Minibinder variants against an NADPH-dependent FMN reductase-like protein

The target is an NADPH-dependent FMN reductase-like domain-containing protein from Bacteroidota.

Target sequence: MTKLMAICGSTKAVSTNSLYISAVTKLLGKTFEVTCFPSIANIPHFNPDLDLNNPPAAVEDLRLTIQQADGIIISTPEYAMGLPGSLKNLIDWTVSSASFAGKPTLALIASTQGEKAYHSIIDILTVIEAKVTAQHIPYAKAKINNDGLITDEDTLGELKTTVDLFVASMKNG

Starting binder: MSESERARLLTDEALDSAKALAPSMLQQAADDGTDITVDEVLEAIRQVLKGQGHLSPKVKDKVMLQSRVMVRHIKQYF

A model of the two together, with the target as the first chain:
């Protein structure tokens, strides 16, 4: 069984991006075990003084979880023309551990707009050498229902293609 | 243990060696007042991996990829 870790970039208790993670999980099917990373709000602020020595326990847990996953799913909104600060903070802690290097990573930018966050996450994941597959979903809240079912046919068709590319990236190694 | 899980384990163990070697080399260069390049650190890691014949070329390549990301980032700490 292929193990995937899902990270929601929103710290809201109920988020459109959690619904998109659910939608991806349904498309992947039963051969994949998708586990959602618990609240990213609890990861301490990145501190380079601690990065190599005595990182916080939450950071050690994060690094181990990514290390053990066969692929990563990120679904995030755009906040203030960029990635949410909490998501960028998580990523900052994972660079020295090379946690994303070579890691198949699906990135969804599910937001009202999100074009800046979309280009930013691709640039970030590329420089840390993840195997990135990405999709921008504008006006995302209107395109999904509360059961995690995508109601916009074009968005669903595109997501199916994106998920297929993500799955293929895991099979190539 | 699956073939994939074994390869992951071997990669992680070899990366732990690079995680020990790179900061040590960077700190030593800083202590000596000398400049050491990312490529020089990566070459030292590559030589250590050459001595580990139980690692496949694919595992060694993955460790070098991960080491490159790590060394580029942490060099600025020294």
């Amino acid at each position: 069984m292929t193990k995937l870790m899902a990270i929601c970039g929103s710290t809201k208790a109920v988020s459109t991006n959690s619904l998109y993670i659910s939608a991806v999980t349904k498309l992947l099917g039963k051969t994949f075990e998708v586990t959602c990373f618990p609240s990213i709000a609890n990861i301490p602020h990145f501190n380079p003084d601690l990065d190599l020595n005595n990182p916080p326990a939450a950071v050690e847990d994060l690094r181990l979880t990514i290390q053990q996953a066969d692929g990563i799913i990120i679904s995030t909104p755009e906040y203030a023309m960029g990635l949410p600060g909490s998501l960028k903070n998580l990523i900052d802690w994972t660079v020295s551990s090379a946690s994303f290097a070579g890691k198949p990573t699906l990135a969804l930018i599910a937001s009202t707009q999100g074009e800046k966050a979309y280009h930013s996450i691709i640039d970030i994941l590329t420089v840390i050498e993840a195997k990135v597959t990405a999709q921008h979903i504008p006006y995302a809240k209107a395109k999904i229902n509360n059961d995690g079912l995508i109601t916009d046919e074009d968005t669903l068709g595109e997501l199916k293609t994106t998920v297929d590319l993500f799955v293929a990236s895991m099979k190539n190694g | 243990m699956s073939e994939s899980e074994r390869a992951r384990l071997l990669t992680d163990e070899a990366l732990d060696s690079a995680k020990a070697l790179a900061p040590s080399m960077l700190q030593q260069a800083a202590d000596d007042g000398t400049d050491i390049t990312v490529d020089e650190v990566l070459e030292a890691i590559r030589q250590v991996l050459k001595g580990q014949g139980h690692l496949s070329p694919k595992v060694k390549d993955k460790v070098m990829l991960q080491s490159r990301v790590m060394v580029r980032h942490i060099k600025q700490y020294f």

All structures here, and every gain, loss or tie, are computational estimates rather than measurements.

In round 1, the M70->L form of the binder is predicted to grip the target less tightly than the starting design, our first baseline. M70, on the binder's third helix, rests against target S96. Branched leucine may fit there less well than flexible methionine, but the variant has no reliably modelled position on the target to check this against. M70 stays.

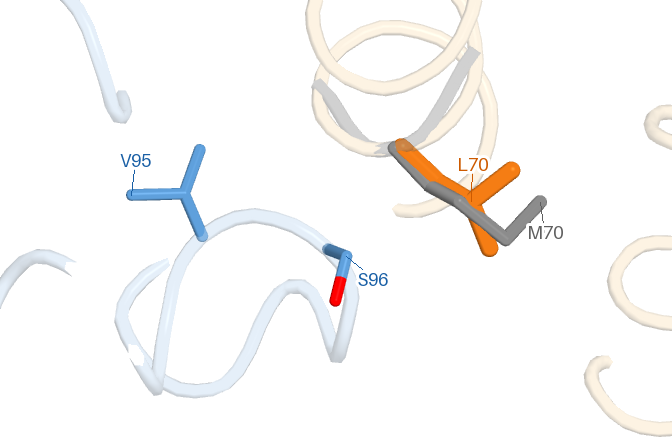
M70->L, with the old side chain in gray, the new one in orange and target V95 and S96 in blue. Here and below, any dashes link polar atoms that lie close in one sampled model; only those that persist from model to model count as bonds in the text.

Round 2 tries L65->F/F78->S, and predicted binding appears diminished. In the baseline, binder L65 on helix 3 lies against target A101 and E129, while the binder's terminal F78 covers target L52. Crowding at one site or lost hydrophobic cover at the other could be responsible, though the new complex is too uncertain to tell. Neither substitution is kept.

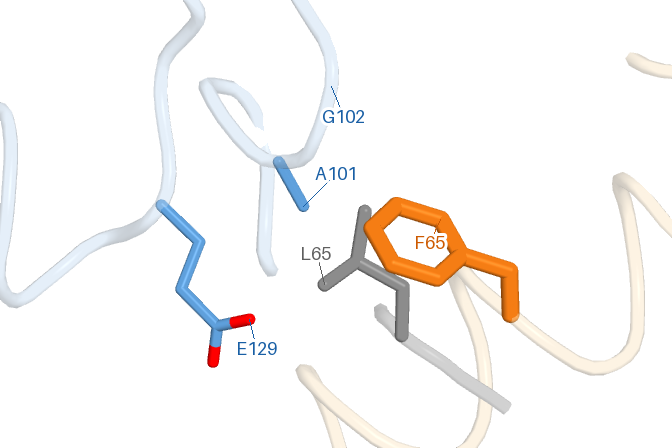
L65->F beside target A101, G102 and E129.

Following M70->L/F78->D in round 3, the complex is predicted to be less stable, again with no trustworthy placement of the binder. M70->L already loses alone, so the aspartate's share is unknown, although a charge seems a poor partner for target L52. The baseline stands.

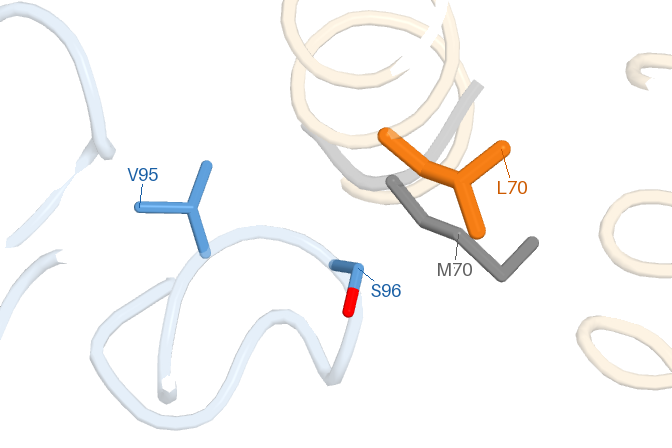
M70->L near target V95 and S96.

In round 4, the predicted outcome of Q66->K is better engagement of the target. The helix 3 glutamine leans on target A98 and A101. Lysine stays against A98 and adds a hydrogen bond to its backbone. Loops often leave carbonyl oxygens exposed, and a long, charged donor probably suits this one. Q66->K joins the baseline.

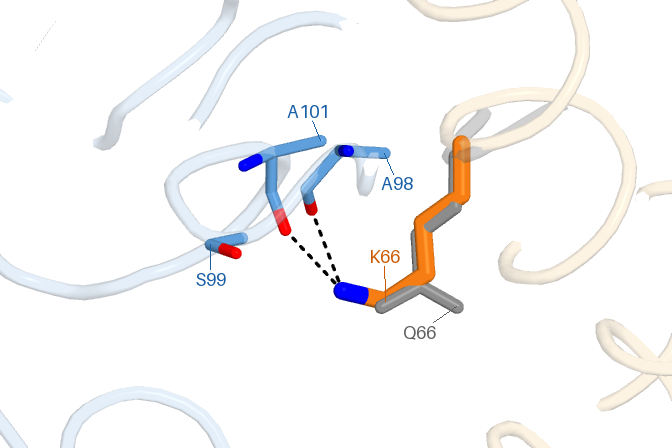
Q66->K with target A98, S99 and A101.

The K62->T/V69->I form in round 5 is expected to hold the target less tightly. Both sit on helix 3. Threonine loses the lysine's hydrogen bond to the backbone of target G173, and isoleucine trades target I128 for A101. Binder K66 also loses its hydrogen bond, while binder L65 and I74 leave target A101 and S96, respectively. The helix may be seated differently, but neither substitution can be singled out. Both are dropped.

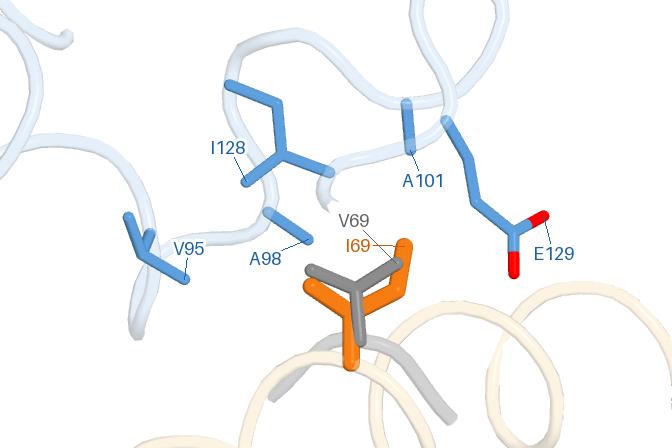
V69->I among target V95, A98, A101, I128 and E129.

With H73->F in round 6, modelled binding appears enhanced. On helix 3, phenylalanine keeps the histidine's contacts with target V95 and S96 and also reaches target F46. A larger, nonpolar ring plausibly suits this hydrophobic patch better than a polar imidazole. F73 is carried forward.

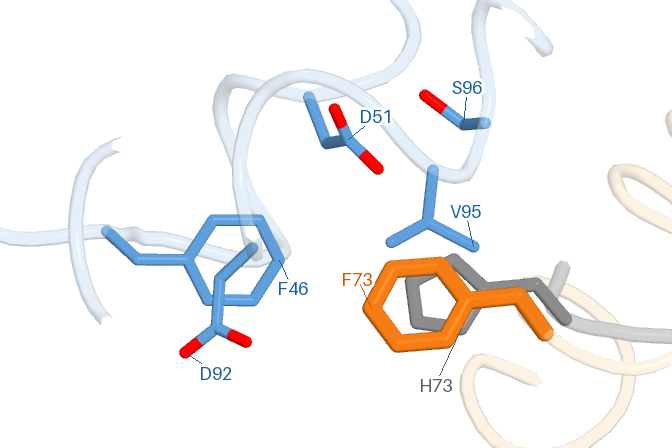
H73->F with target F46, D51, D92, V95 and S96.

After D12->Q in round 7, the complex is predicted to be about equally stable. The helix 1 aspartate touches and hydrogen-bonds to target Q67, whereas glutamine only touches it. That bond seems to be worth little, perhaps because water can replace it. The baseline keeps D12.

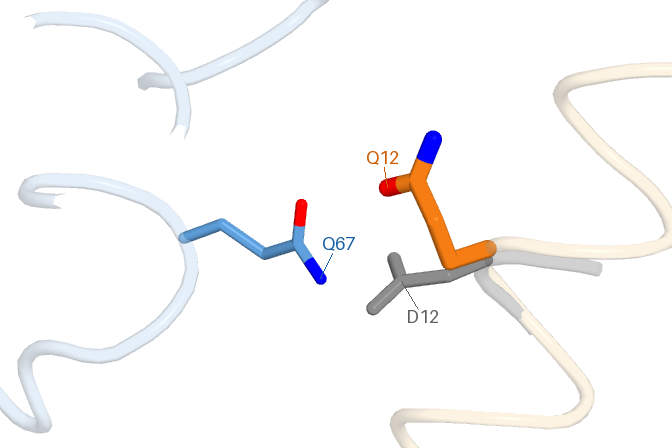
D12->Q next to target Q67.

For D12->A/P23->V in round 8, the computed outcome is an improvement. These helix 1 positions now only graze their old target partners, Q67 and L52 respectively, and the hydrogen bond to Q67 is gone. Meanwhile, binder K66 gains contact with target A101 and a hydrogen bond to its backbone. Alanine favors helices and proline disrupts them, so a better-formed helix is one possible explanation. The pair enters the baseline together.

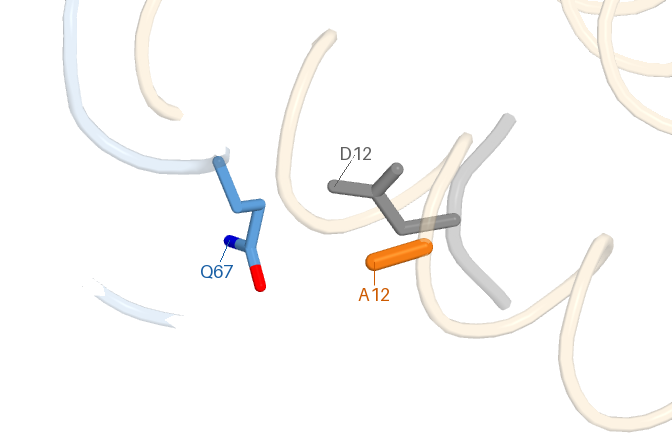
D12->A next to target Q67.

In round 9, the K58->T/V69->Y form is predicted to grip far less tightly. On helix 3, K58 has only a glancing contact with target G173 to lose. Binder V69, however, nestles among target A98, A101, I128 and E129, and tyrosine keeps only I128 while shifting to V95 and V127. Binder L65 and F73 also lose target A101 and S96, respectively. Tyrosine is probably too bulky, though it is not tested alone. The baseline is unchanged.

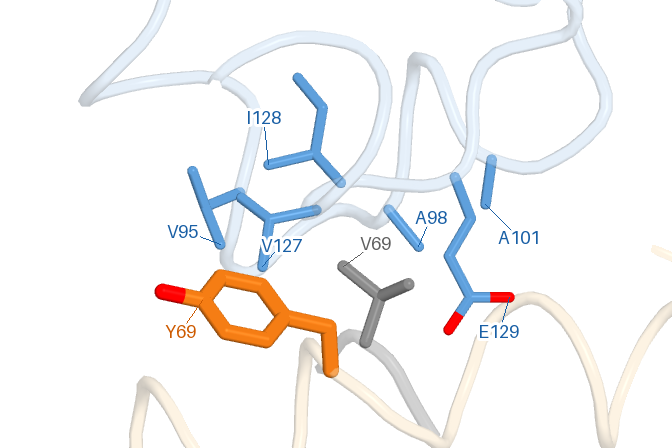
V69->Y among target V95, A98, A101, V127, I128 and E129.

In the presence of F73->L in round 10, predicted binding falls sharply. Leucine keeps target V95 but exchanges F46 and S96 for V127 and I128. Binder L65 and K66 lose packing too, and binder K19 forms a salt bridge with target D51 while nearing the like-charged target R63. Hydrophobicity alone seems insufficient at position 73, where a flat ring may help set the helix's position. F73 stays.

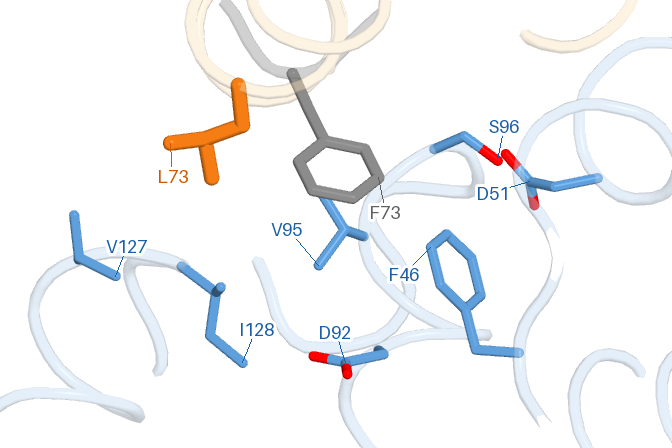
F73->L with target residues including F46, V95, S96, V127 and I128.

Following R68->K/F73->H in round 11, the modelled complex is less stable. Lysine on helix 3 preserves the arginine's salt bridge to target E129 and also lies against that residue. Histidine gives up target F46. Since this reverses round 6, the histidine is the likelier cause. Neither is adopted.

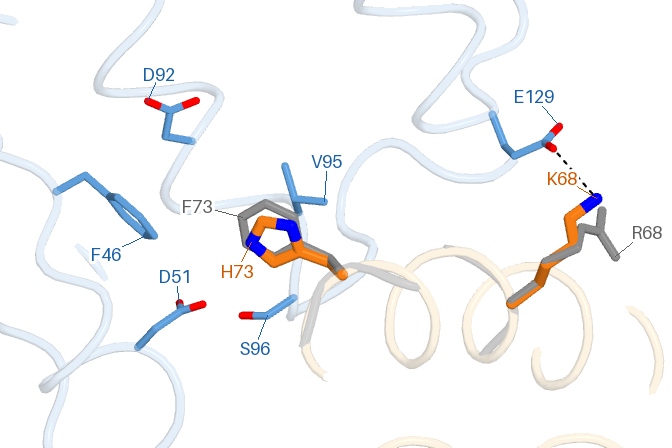
R68->K/F73->H with target F46, D51, D92, V95, S96 and E129.

In round 12, the predicted result of F78->I is a loss of engagement. Either side chain contacts target L52 from the binder's terminal loop, but with isoleucine, binder K66 loses its packing and backbone hydrogen bond at target A101. The broader ring may anchor the end of helix 3 better, although the local contacts do not explain that distant change. F78 is retained.

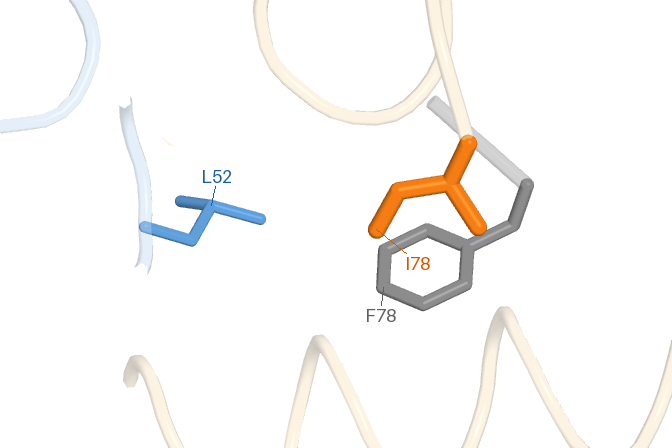
F78->I beside target L52.

The L15->F/A44->P form in round 13 is expected to grip more tightly. On helix 1, leucine only brushes target S97 and A98, while phenylalanine settles against both, plausibly filling a gap. Position 44, on helix 2, has no lasting target contact before or after, so any effect of proline is presumably indirect. The pair joins the baseline, even though binder K66 loses its hydrogen bond to target A101 and binder K19 approaches the positive target R63.

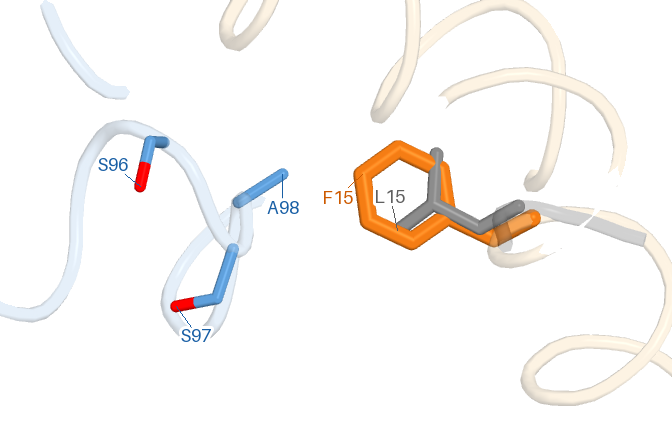
L15->F with target S96, S97 and A98.

With S4->K/R68->K in round 14, computed binding appears enhanced. The helix 1 serine hardly reaches target D70, whereas lysine forms a salt bridge with it. Binder K68 again pairs with and rests against target E129. The added bridge may outweigh a new like-charge approach between binder R8 and target K103, but neither substitution is tested alone. Both are kept.

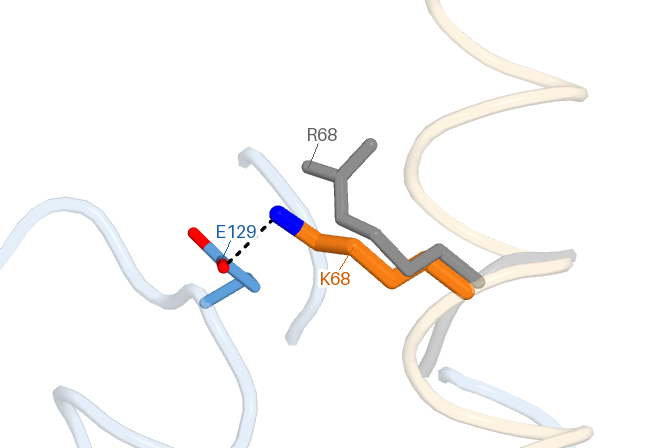
R68->K beside target E129.

After K4->H/R72->M in round 15, the complex is predicted to be less stable. The mostly neutral histidine makes a hydrogen bond to target D70 in place of the salt bridge. On helix 3, methionine loses the arginine's salt bridge to target E129 and its hydrogen bond to the backbone of target V127. Binder K68 also loses its packing against E129. Removing positive charge opposite these acids is the likely cost, and the baseline stands.

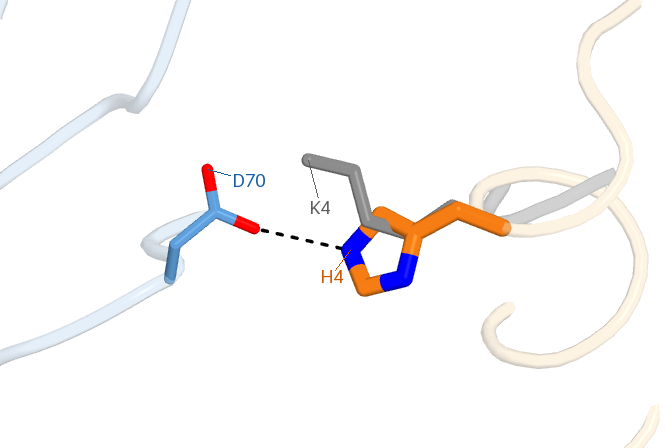
K4->H beside target D70.

The best design overall is the round 14 baseline, S4->K/D12->A/L15->F/P23->V/A44->P/Q66->K/R68->K/H73->F. It is predicted to bind far better than the start, with a confidently modelled interface.

Final binder: MSEKERARLLTAEAFDSAKALAVSMLQQAADDGTDITVDEVLEPIRQVLKGQGHLSPKVKDKVMLKSKVMVRFIKQYF

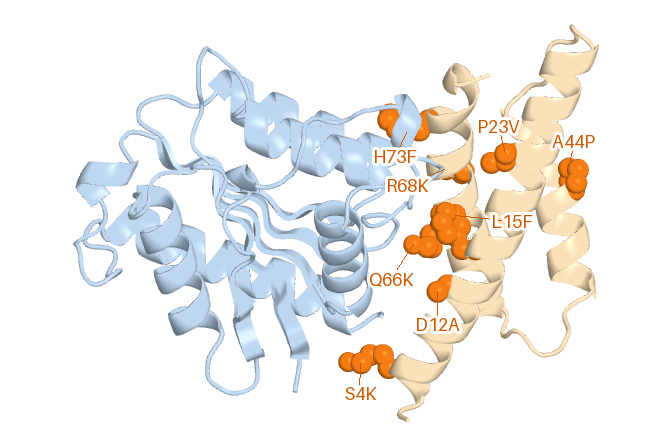
The final complex, with the target in pale blue, the binder in pale orange and side chains that differ from the start as orange spheres.

The predictions favor a binder whose third helix carries most of the interface through closely fitted nonpolar side chains. That means phenylalanine at 73 against target F46, V95 and S96, methionine at 70 against target S96, and phenylalanine at 78 over target L52. Valine at 69 and leucine at 65 also seem preferred, though only paired substitutions test them. Binder I74 and Y77, never varied, complete the patch around target L52.

Around this core, the models favor long, positive side chains: binder K4 and R8 facing target D70, binder K68 and R72 facing target E129, and binder K66 reaching the backbone of target A98. On helix 1, the favored combination puts F15 against target S97 and A98 and does without a hydrogen bond to target Q67. The predictions argue against leucine at 70, leucine or histidine at 73 and isoleucine at 78. More tentatively, they disfavor extra bulk at 65 or 69, a polar residue at 78, and giving up the positive charges at 4 and 72.